# Substitutions in a nanobody against a Prevotellaceae S23 ribosomal protein

The nanobody covers a surface formed by two helical stretches of its target, the S23 ribosomal protein from Prevotellaceae. Leucine and isoleucine side chains make a hydrophobic patch there, bordered by polar and acidic residues. All structures and binding outcomes here are computed, not measured.

Target sequence: MNSKDYTFCFESIIAWQKAHAFVLLVYQITKLFPDEERFGLTSQFRRAAVSIEANIAEGYKKVGRQDKLRFMNIAQGSLEECRDYIILSRDLNYINRDQFHLLYDSITEASKLLNAYCNGIINNRALEQKI

Starting nanobody: EVQLVESGGGLVQPGRSLTLSCAASGFTISDNFFGWYRQAPGKQRELVAAILFEITHYADSVKGRFTISRDNAKNSIYLQMNSLRPEDTALYYCAATDFGSGTIYWGQGTQVTVSS

Modelled complex:
Amino acid sequence: MNSKDYTFCFESIIAWQKAHAFVLLVYQITKLFPDEERFGLTSQFRRAAVSIEANIAEGYKKVGRQDKLRFMNIAQGSLEECRDYIILSRDLNYINRDQFHLLYDSITEASKLLNAYCNGIINNRALEQKI
Amino acid sequence: EVQLVESGGGLVQPGRSLTLSCAASGFTISDNFFGWYRQAPGKQRELVAAILFEITHYADSVKGRFTISRDNAKNSIYLQMNSLRPEDTALYYCAATDFGSGTIYWGQGTQVTVSS
Repeated sequence: MNSKDYTFCFESIIAWQKAHAFVLLVYQITKLFPDEERFGLTSQFRRAAVSIEANIAEGYKKVGRQDKLRFMNIAQGSLEECRDYIILSRDLNYINRDQFHLLYDSITEASKLLNAYCNGIINNRALEQKI
Repeated sequence: EVQLVESGGGLVQPGRSLTLSCAASGFTISDNFFGWYRQAPGKQRELVAAILFEITHYADSVKGRFTISRDNAKNSIYLQMNSLRPEDTALYYCAATDFGSGTIYWGQGTQVTVSS
């Protein structure tokens, strides 16, 4: 109702919210990865996941549309990197089929929302330049 | 000792609704994977719905009709099943993965029968 309306900025971005939910999922599920992956796949997967939401947040404060889109493109790249890690984690048997589906659904939703956010920035570019 | 106890199964007519409950005990519940599974006669067990935090996944055959939810205060997971069809007839199981140990816990199952 009135819990966090004023504390946000990037927290109000739906794409960020979905990316953040995905990051939490990655951190929880990767707890089951073998200890030898601590500085390997576990670390790489978590870094890539955090990069998605961090770049959305950073782009939010950029002044120009081109700068905003540059950070969104970095987030999109990190998102696809995570998709690769989800597939790899399944094929290495670090996650089972059910965990794979949960991760894959979550990242697919984040991807859809990030793409929509990018399109919103692009459309505002046309209006901004005319005005 | 960890226990998962399902309830809410029964015999219902097509088009009706049922709510399944899974009560967990002896288990730290907040941050763990939960799933509803079903096994129809002569078929392999299949995942119906899963939840971790607020993230959910549904099998294509139930999407839009079934909803998984969690009540942390009651230490319980629910499956709301709407618009039931005869092909939903199965033994339904609740299962949890403890991320601390990697152990998967299963309930004993509750029968859902959808018949005219």

Numbering runs sequentially along each chain, without an antibody scheme. Each mutant is built on and compared with the baseline, the best design so far.

## F33L, L52Y and F99K

Together, F33L, L52Y and F99K make the nanobody less likely to bind, by the model. In the baseline, Phe33 of CDR1 rests on the target's Asp98 and Leu102. Leu52 of CDR2 meets target Leu25, Gln28, Ile29 and Leu102, while Phe99 of CDR3 covers target Gln28, Ile29 and Leu32. Changing size or charge over such greasy ground could be costly at any of these positions, but the mutant cannot be placed reliably and no single substitution can be blamed.

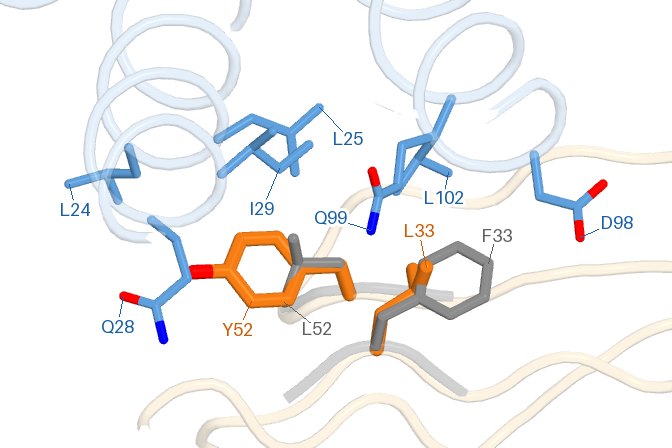
L52Y and F33L are laid onto the baseline pose, with old side chains gray, new ones orange and target residues, including Leu25, Asp98 and Leu102, blue. Only one of the repeated predictions is pictured each time, with dashes for its possible hydrogen bonds; some don't hold up in repeat predictions, and the text doesn't count them.

## H57I

With H57I in CDR2, the model finds binding less likely. The nanobody's His57 lies against target His101 and Leu102 and hydrogen-bonds to Asp105. An isoleucine side chain cannot make that bond, which may leave the carboxylate without a partner, although the mutant's own contacts are uncertain.

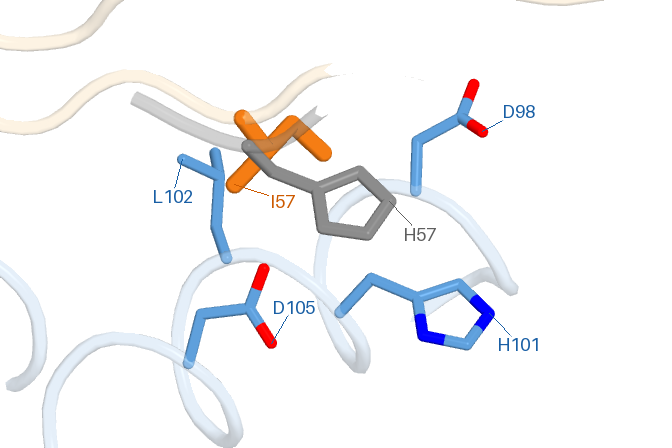
H57I is shown with target His101, Leu102 and Asp105.

## F99I

The F99I mutant is predicted to be less likely to bind. Isoleucine keeps the position hydrophobic, but a short, branched side chain probably cannot spread across target Gln28, Ile29 and Leu32 as the flat ring does. There is no dependable structure to confirm this.

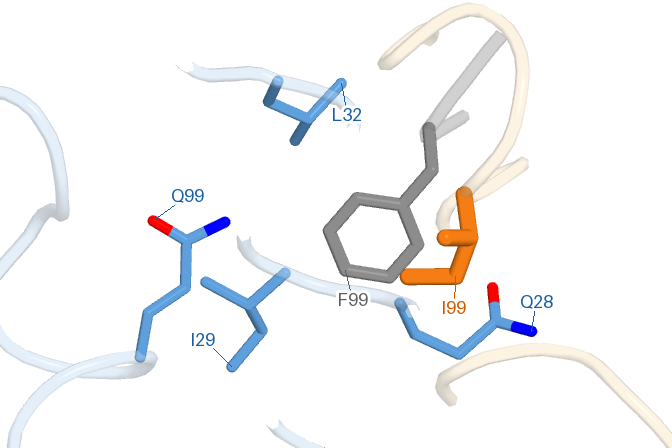
F99I appears beside target Gln28, Ile29 and Leu32.

## L52Y

On its own, L52Y lowers the modelled likelihood of binding. The nanobody's Leu52 spans both helical stretches, touching target Leu25 and Ile29 on one side and Leu102 on the other. The mutant's orientation is unresolved, but tyrosine may be too bulky or too polar for that space.

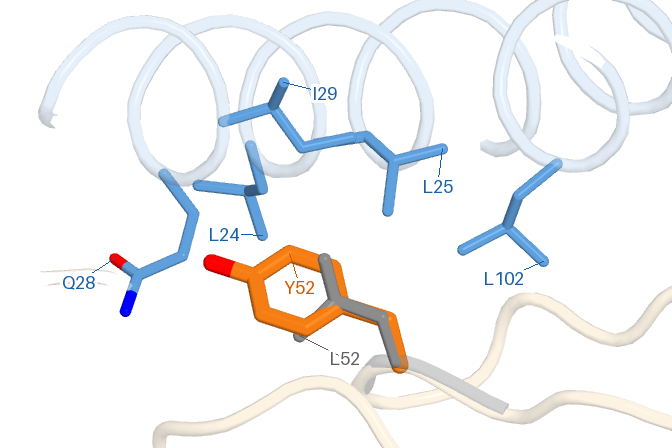
L52Y is overlaid on the baseline pose among target Leu25, Gln28, Ile29 and Leu102.

## H57Y, F99T and G102Y

The model rates the combination of H57Y, F99T and G102Y less likely to bind. It replaces the histidine that bonds to target Asp105, removes the ring covering target Ile29 and Leu32, and adds bulk at a CDR3 glycine that only grazes Leu32. Losing the ring is a plausible cost given F99I, but these effects cannot be separated, and no trustworthy complex emerges.

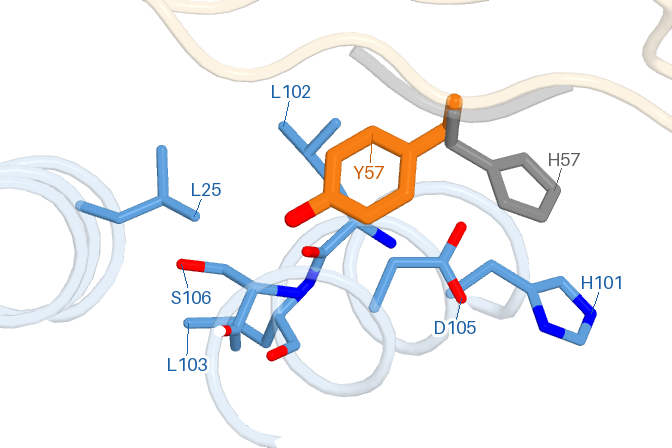
H57Y is superimposed on the baseline pose near target His101, Leu102 and Asp105.

## T97S

Binding becomes less likely in the model with T97S. Thr97, in CDR3, only brushes target Leu32 and Gln99, and serine keeps its hydroxyl while dropping a methyl group. Such light contacts do not explain the loss, and the mutant's placement is uncertain.

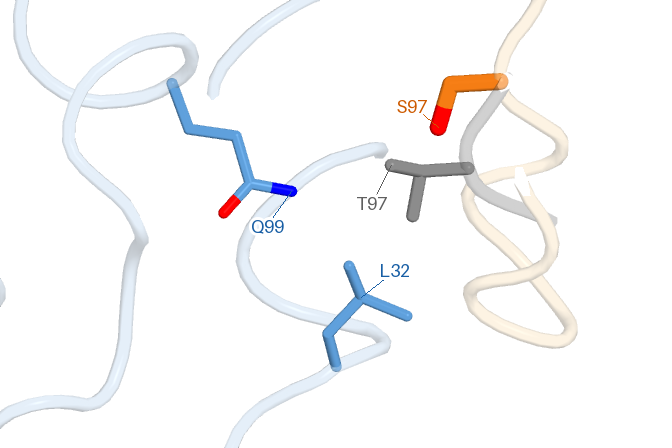
T97S is shown near target Leu32 and Gln99.

## F99P

F99P gives a mutant that the model considers less likely to bind, so the starting design is still the baseline. Proline removes the aromatic surface facing target Gln28, Ile29 and Leu32, and it also restricts the CDR3 backbone. Without a reliable structure either could matter, though the missing ring would account for the isoleucine result too.

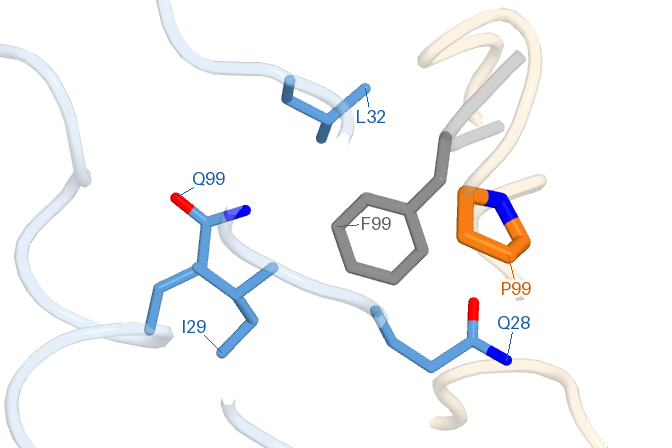
F99P appears with target Gln28, Ile29 and Leu32.

## F34L

The F34L mutant is more likely to bind, by the model, and becomes the baseline. Neither phenylalanine nor leucine at this CDR1 position keeps a lasting contact with the target. The neighbouring nanobody residue Phe33, however, now also packs against target Gln99. The benefit is probably indirect, perhaps a small adjustment in how the loop presents that ring.

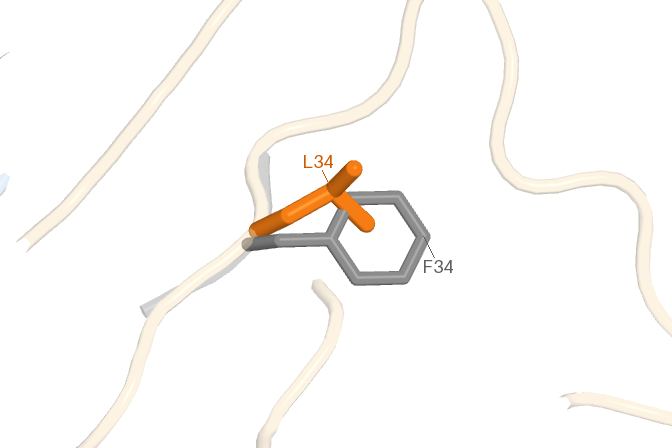
F34L is shown with no target residue close enough to draw.

## H57I with Leu34 in place

Made on the new baseline, H57I leaves the nanobody less likely to bind in the model. His57 here lies along target His101, Leu102 and Asp105 and still hydrogen-bonds to the aspartate. The mutant has no well-defined position on the target, and Leu34 apparently does not make up for losing the histidine.

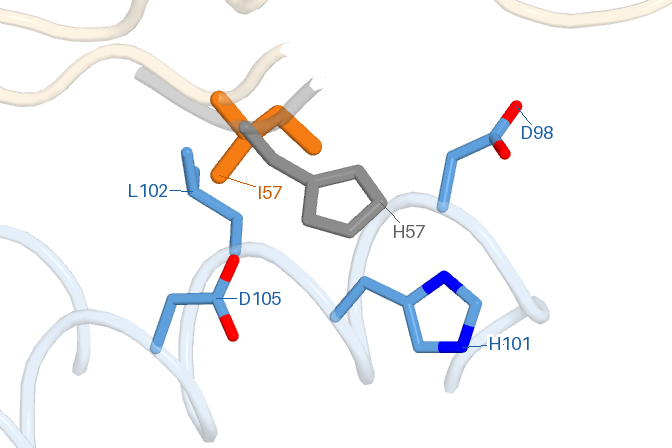
H57I is drawn beside target Asp98, His101, Leu102 and Asp105.

## G102K

G102K makes predicted binding far more likely and is carried forward. Where the glycine hardly reaches target Leu32, lysine lies against it and forms a salt bridge with target Asp35. Both parts of the side chain seem to be useful: the methylene groups suit the leucine, and the terminal amine pairs with the carboxylate beyond it.

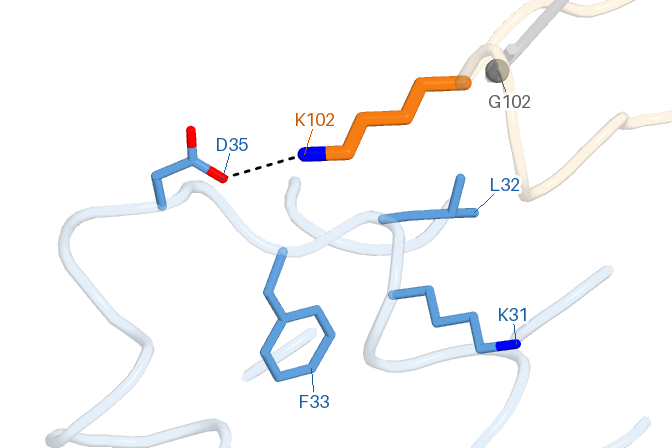
G102K is shown with target Lys31, Leu32, Phe33 and Asp35.

## I55M, H57I and T103R

Combining I55M, H57I and T103R raises the computed likelihood of binding, and all three enter the baseline. In CDR2, Ile55 touches target Ala21, Leu25 and Leu102. Its methionine replacement gives up Ala21, keeps the leucines and extends to Asp105 and Ser106. The nanobody's Ile57 loses the hydrogen bond to target Asp105 and sits against Asp98, His101 and Leu102. At CDR3 position 103, neither threonine nor arginine makes a persistent contact.

H57I alone is unfavorable on both earlier baselines, so context matters. Methionine may compensate by covering the area around target Asp105 that histidine leaves, but no mutant isolates it, and a contribution from the arginine cannot be excluded.

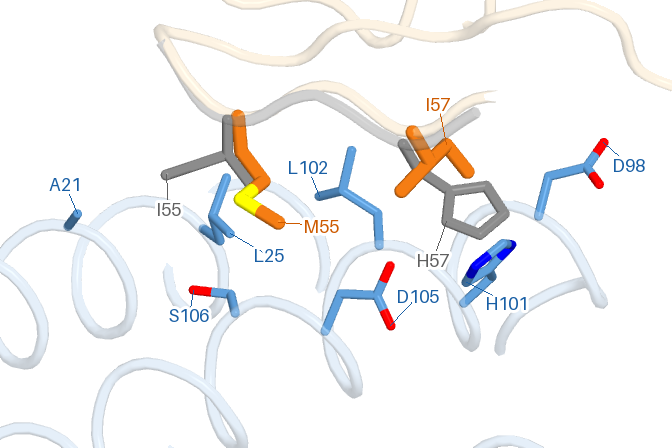
I55M and H57I appear among target Leu25, Asp98, His101, Leu102, Asp105 and Ser106.

## I57A

After I57A, the model judges binding far less likely. Alanine still touches target Leu102 but falls short of Asp98 and His101. This suggests that, with Met55 nearby, the nanobody's Ile57 supplies packing that a lone methyl group cannot replace.

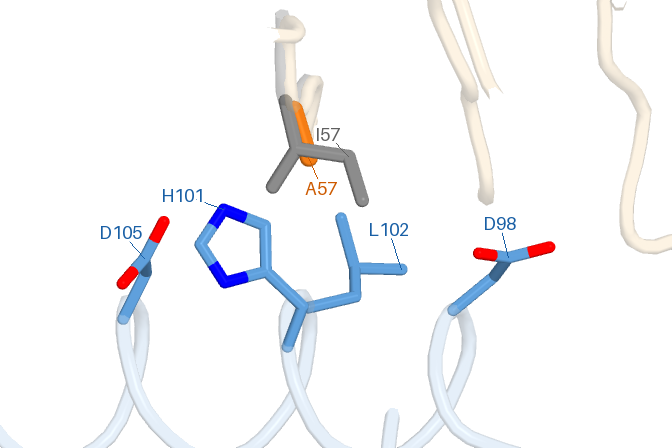
I57A is shown facing target Asp98, His101 and Leu102.

## F33I, I57Y and T97S

A mutant carrying F33I, I57Y and T97S is far less likely to bind, according to the model. In the baseline, Phe33 covers target Asp98, Gln99 and Leu102, Ile57 meets the same helix, and Thr97 now rests on target Leu32. Each substitution could disturb that packing, but the new contacts cannot be established and the loss belongs to the set.

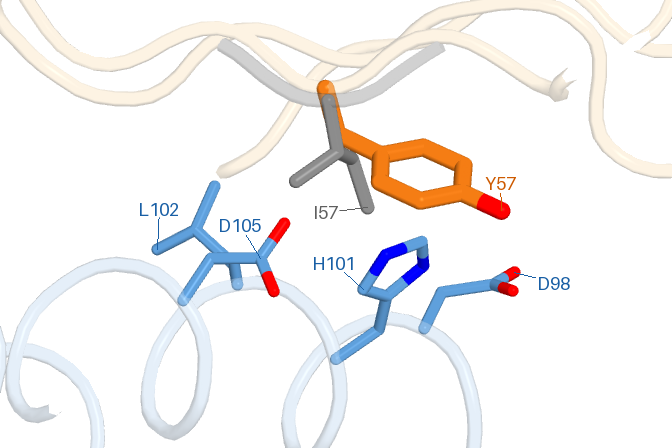
I57Y is laid onto the baseline pose beside target Asp98, His101, Leu102 and Asp105.

## F33H

F33H alone makes modelled binding far less likely. Histidine keeps a flat ring but is smaller and more polar than phenylalanine, so it probably makes a poorer cover for target Leu102 and the adjoining Asp98 and Gln99. That inference rests on the baseline's contacts, since the mutant settles into no convincing arrangement.

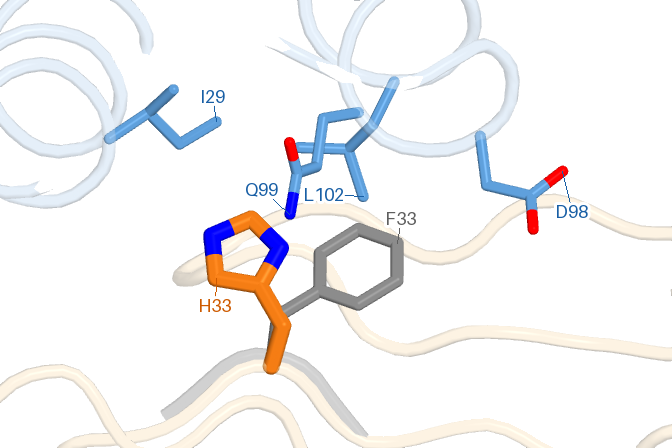
F33H is overlaid on the baseline pose with target Ile29, Asp98, Gln99 and Leu102.

## I57V

The I57V mutant comes out less likely to bind in the model, and isoleucine stays. Valine is only one carbon smaller, yet like alanine it keeps target Leu102 and loses Asp98 and His101. Its penalty is milder than alanine's, consistent with a site that rewards fuller aliphatic packing up to the size of isoleucine.

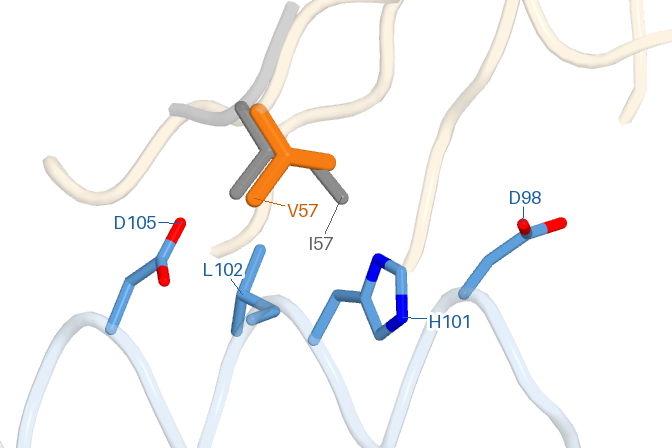
I57V appears next to target Asp98, His101 and Leu102.

## The design with F34L, I55M, H57I, G102K and T103R

The best design of the series carries F34L, I55M, H57I, G102K and T103R. By the model it is far more likely to bind than the starting nanobody, and its interface is predicted with confidence.

Final sequence: EVQLVESGGGLVQPGRSLTLSCAASGFTISDNFLGWYRQAPGKQRELVAAILFEMTIYADSVKGRFTISRDNAKNSIYLQMNSLRPEDTALYYCAATDFGSKRIYWGQGTQVTVSS

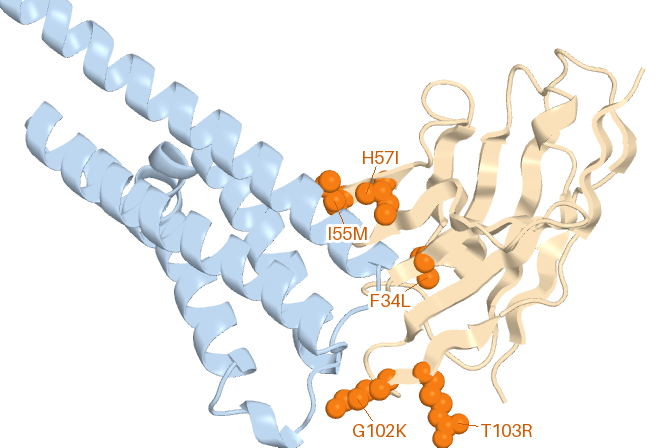
The whole final complex is shown with the target pale blue, the nanobody pale orange and the side chains that differ from the start as orange spheres.

## What this target wants from a binder

The predictions favor close hydrophobic cover of target Leu25, Ile29, Leu32 and Leu102, supplied by phenylalanines at nanobody positions 33 and 99 and a leucine at 52. Around them, the nanobody's Phe53 meets target Leu24, Leu25 and Gln28, its Asp31 backbone hydrogen-bonds to target Gln28, and its framework Tyr37 and Leu47 contact target Asp98, the tyrosine with a hydrogen bond. No mutant tests these supporting positions.

The clearest predicted gain comes from lysine at nanobody position 102, long enough to lie on target Leu32 and charged to pair with Asp35. Leucine is preferred to phenylalanine at nanobody position 34, away from direct contact. Position 57 depends on its company: histidine does better than isoleucine alongside Ile55 and Thr103, while the set of Met55, Ile57 and Arg103 does better still.

The predictions argue against histidine at nanobody position 33, tyrosine at 52, serine at 97, giving up the ring at 99, and shortening Ile57 once that set is in place.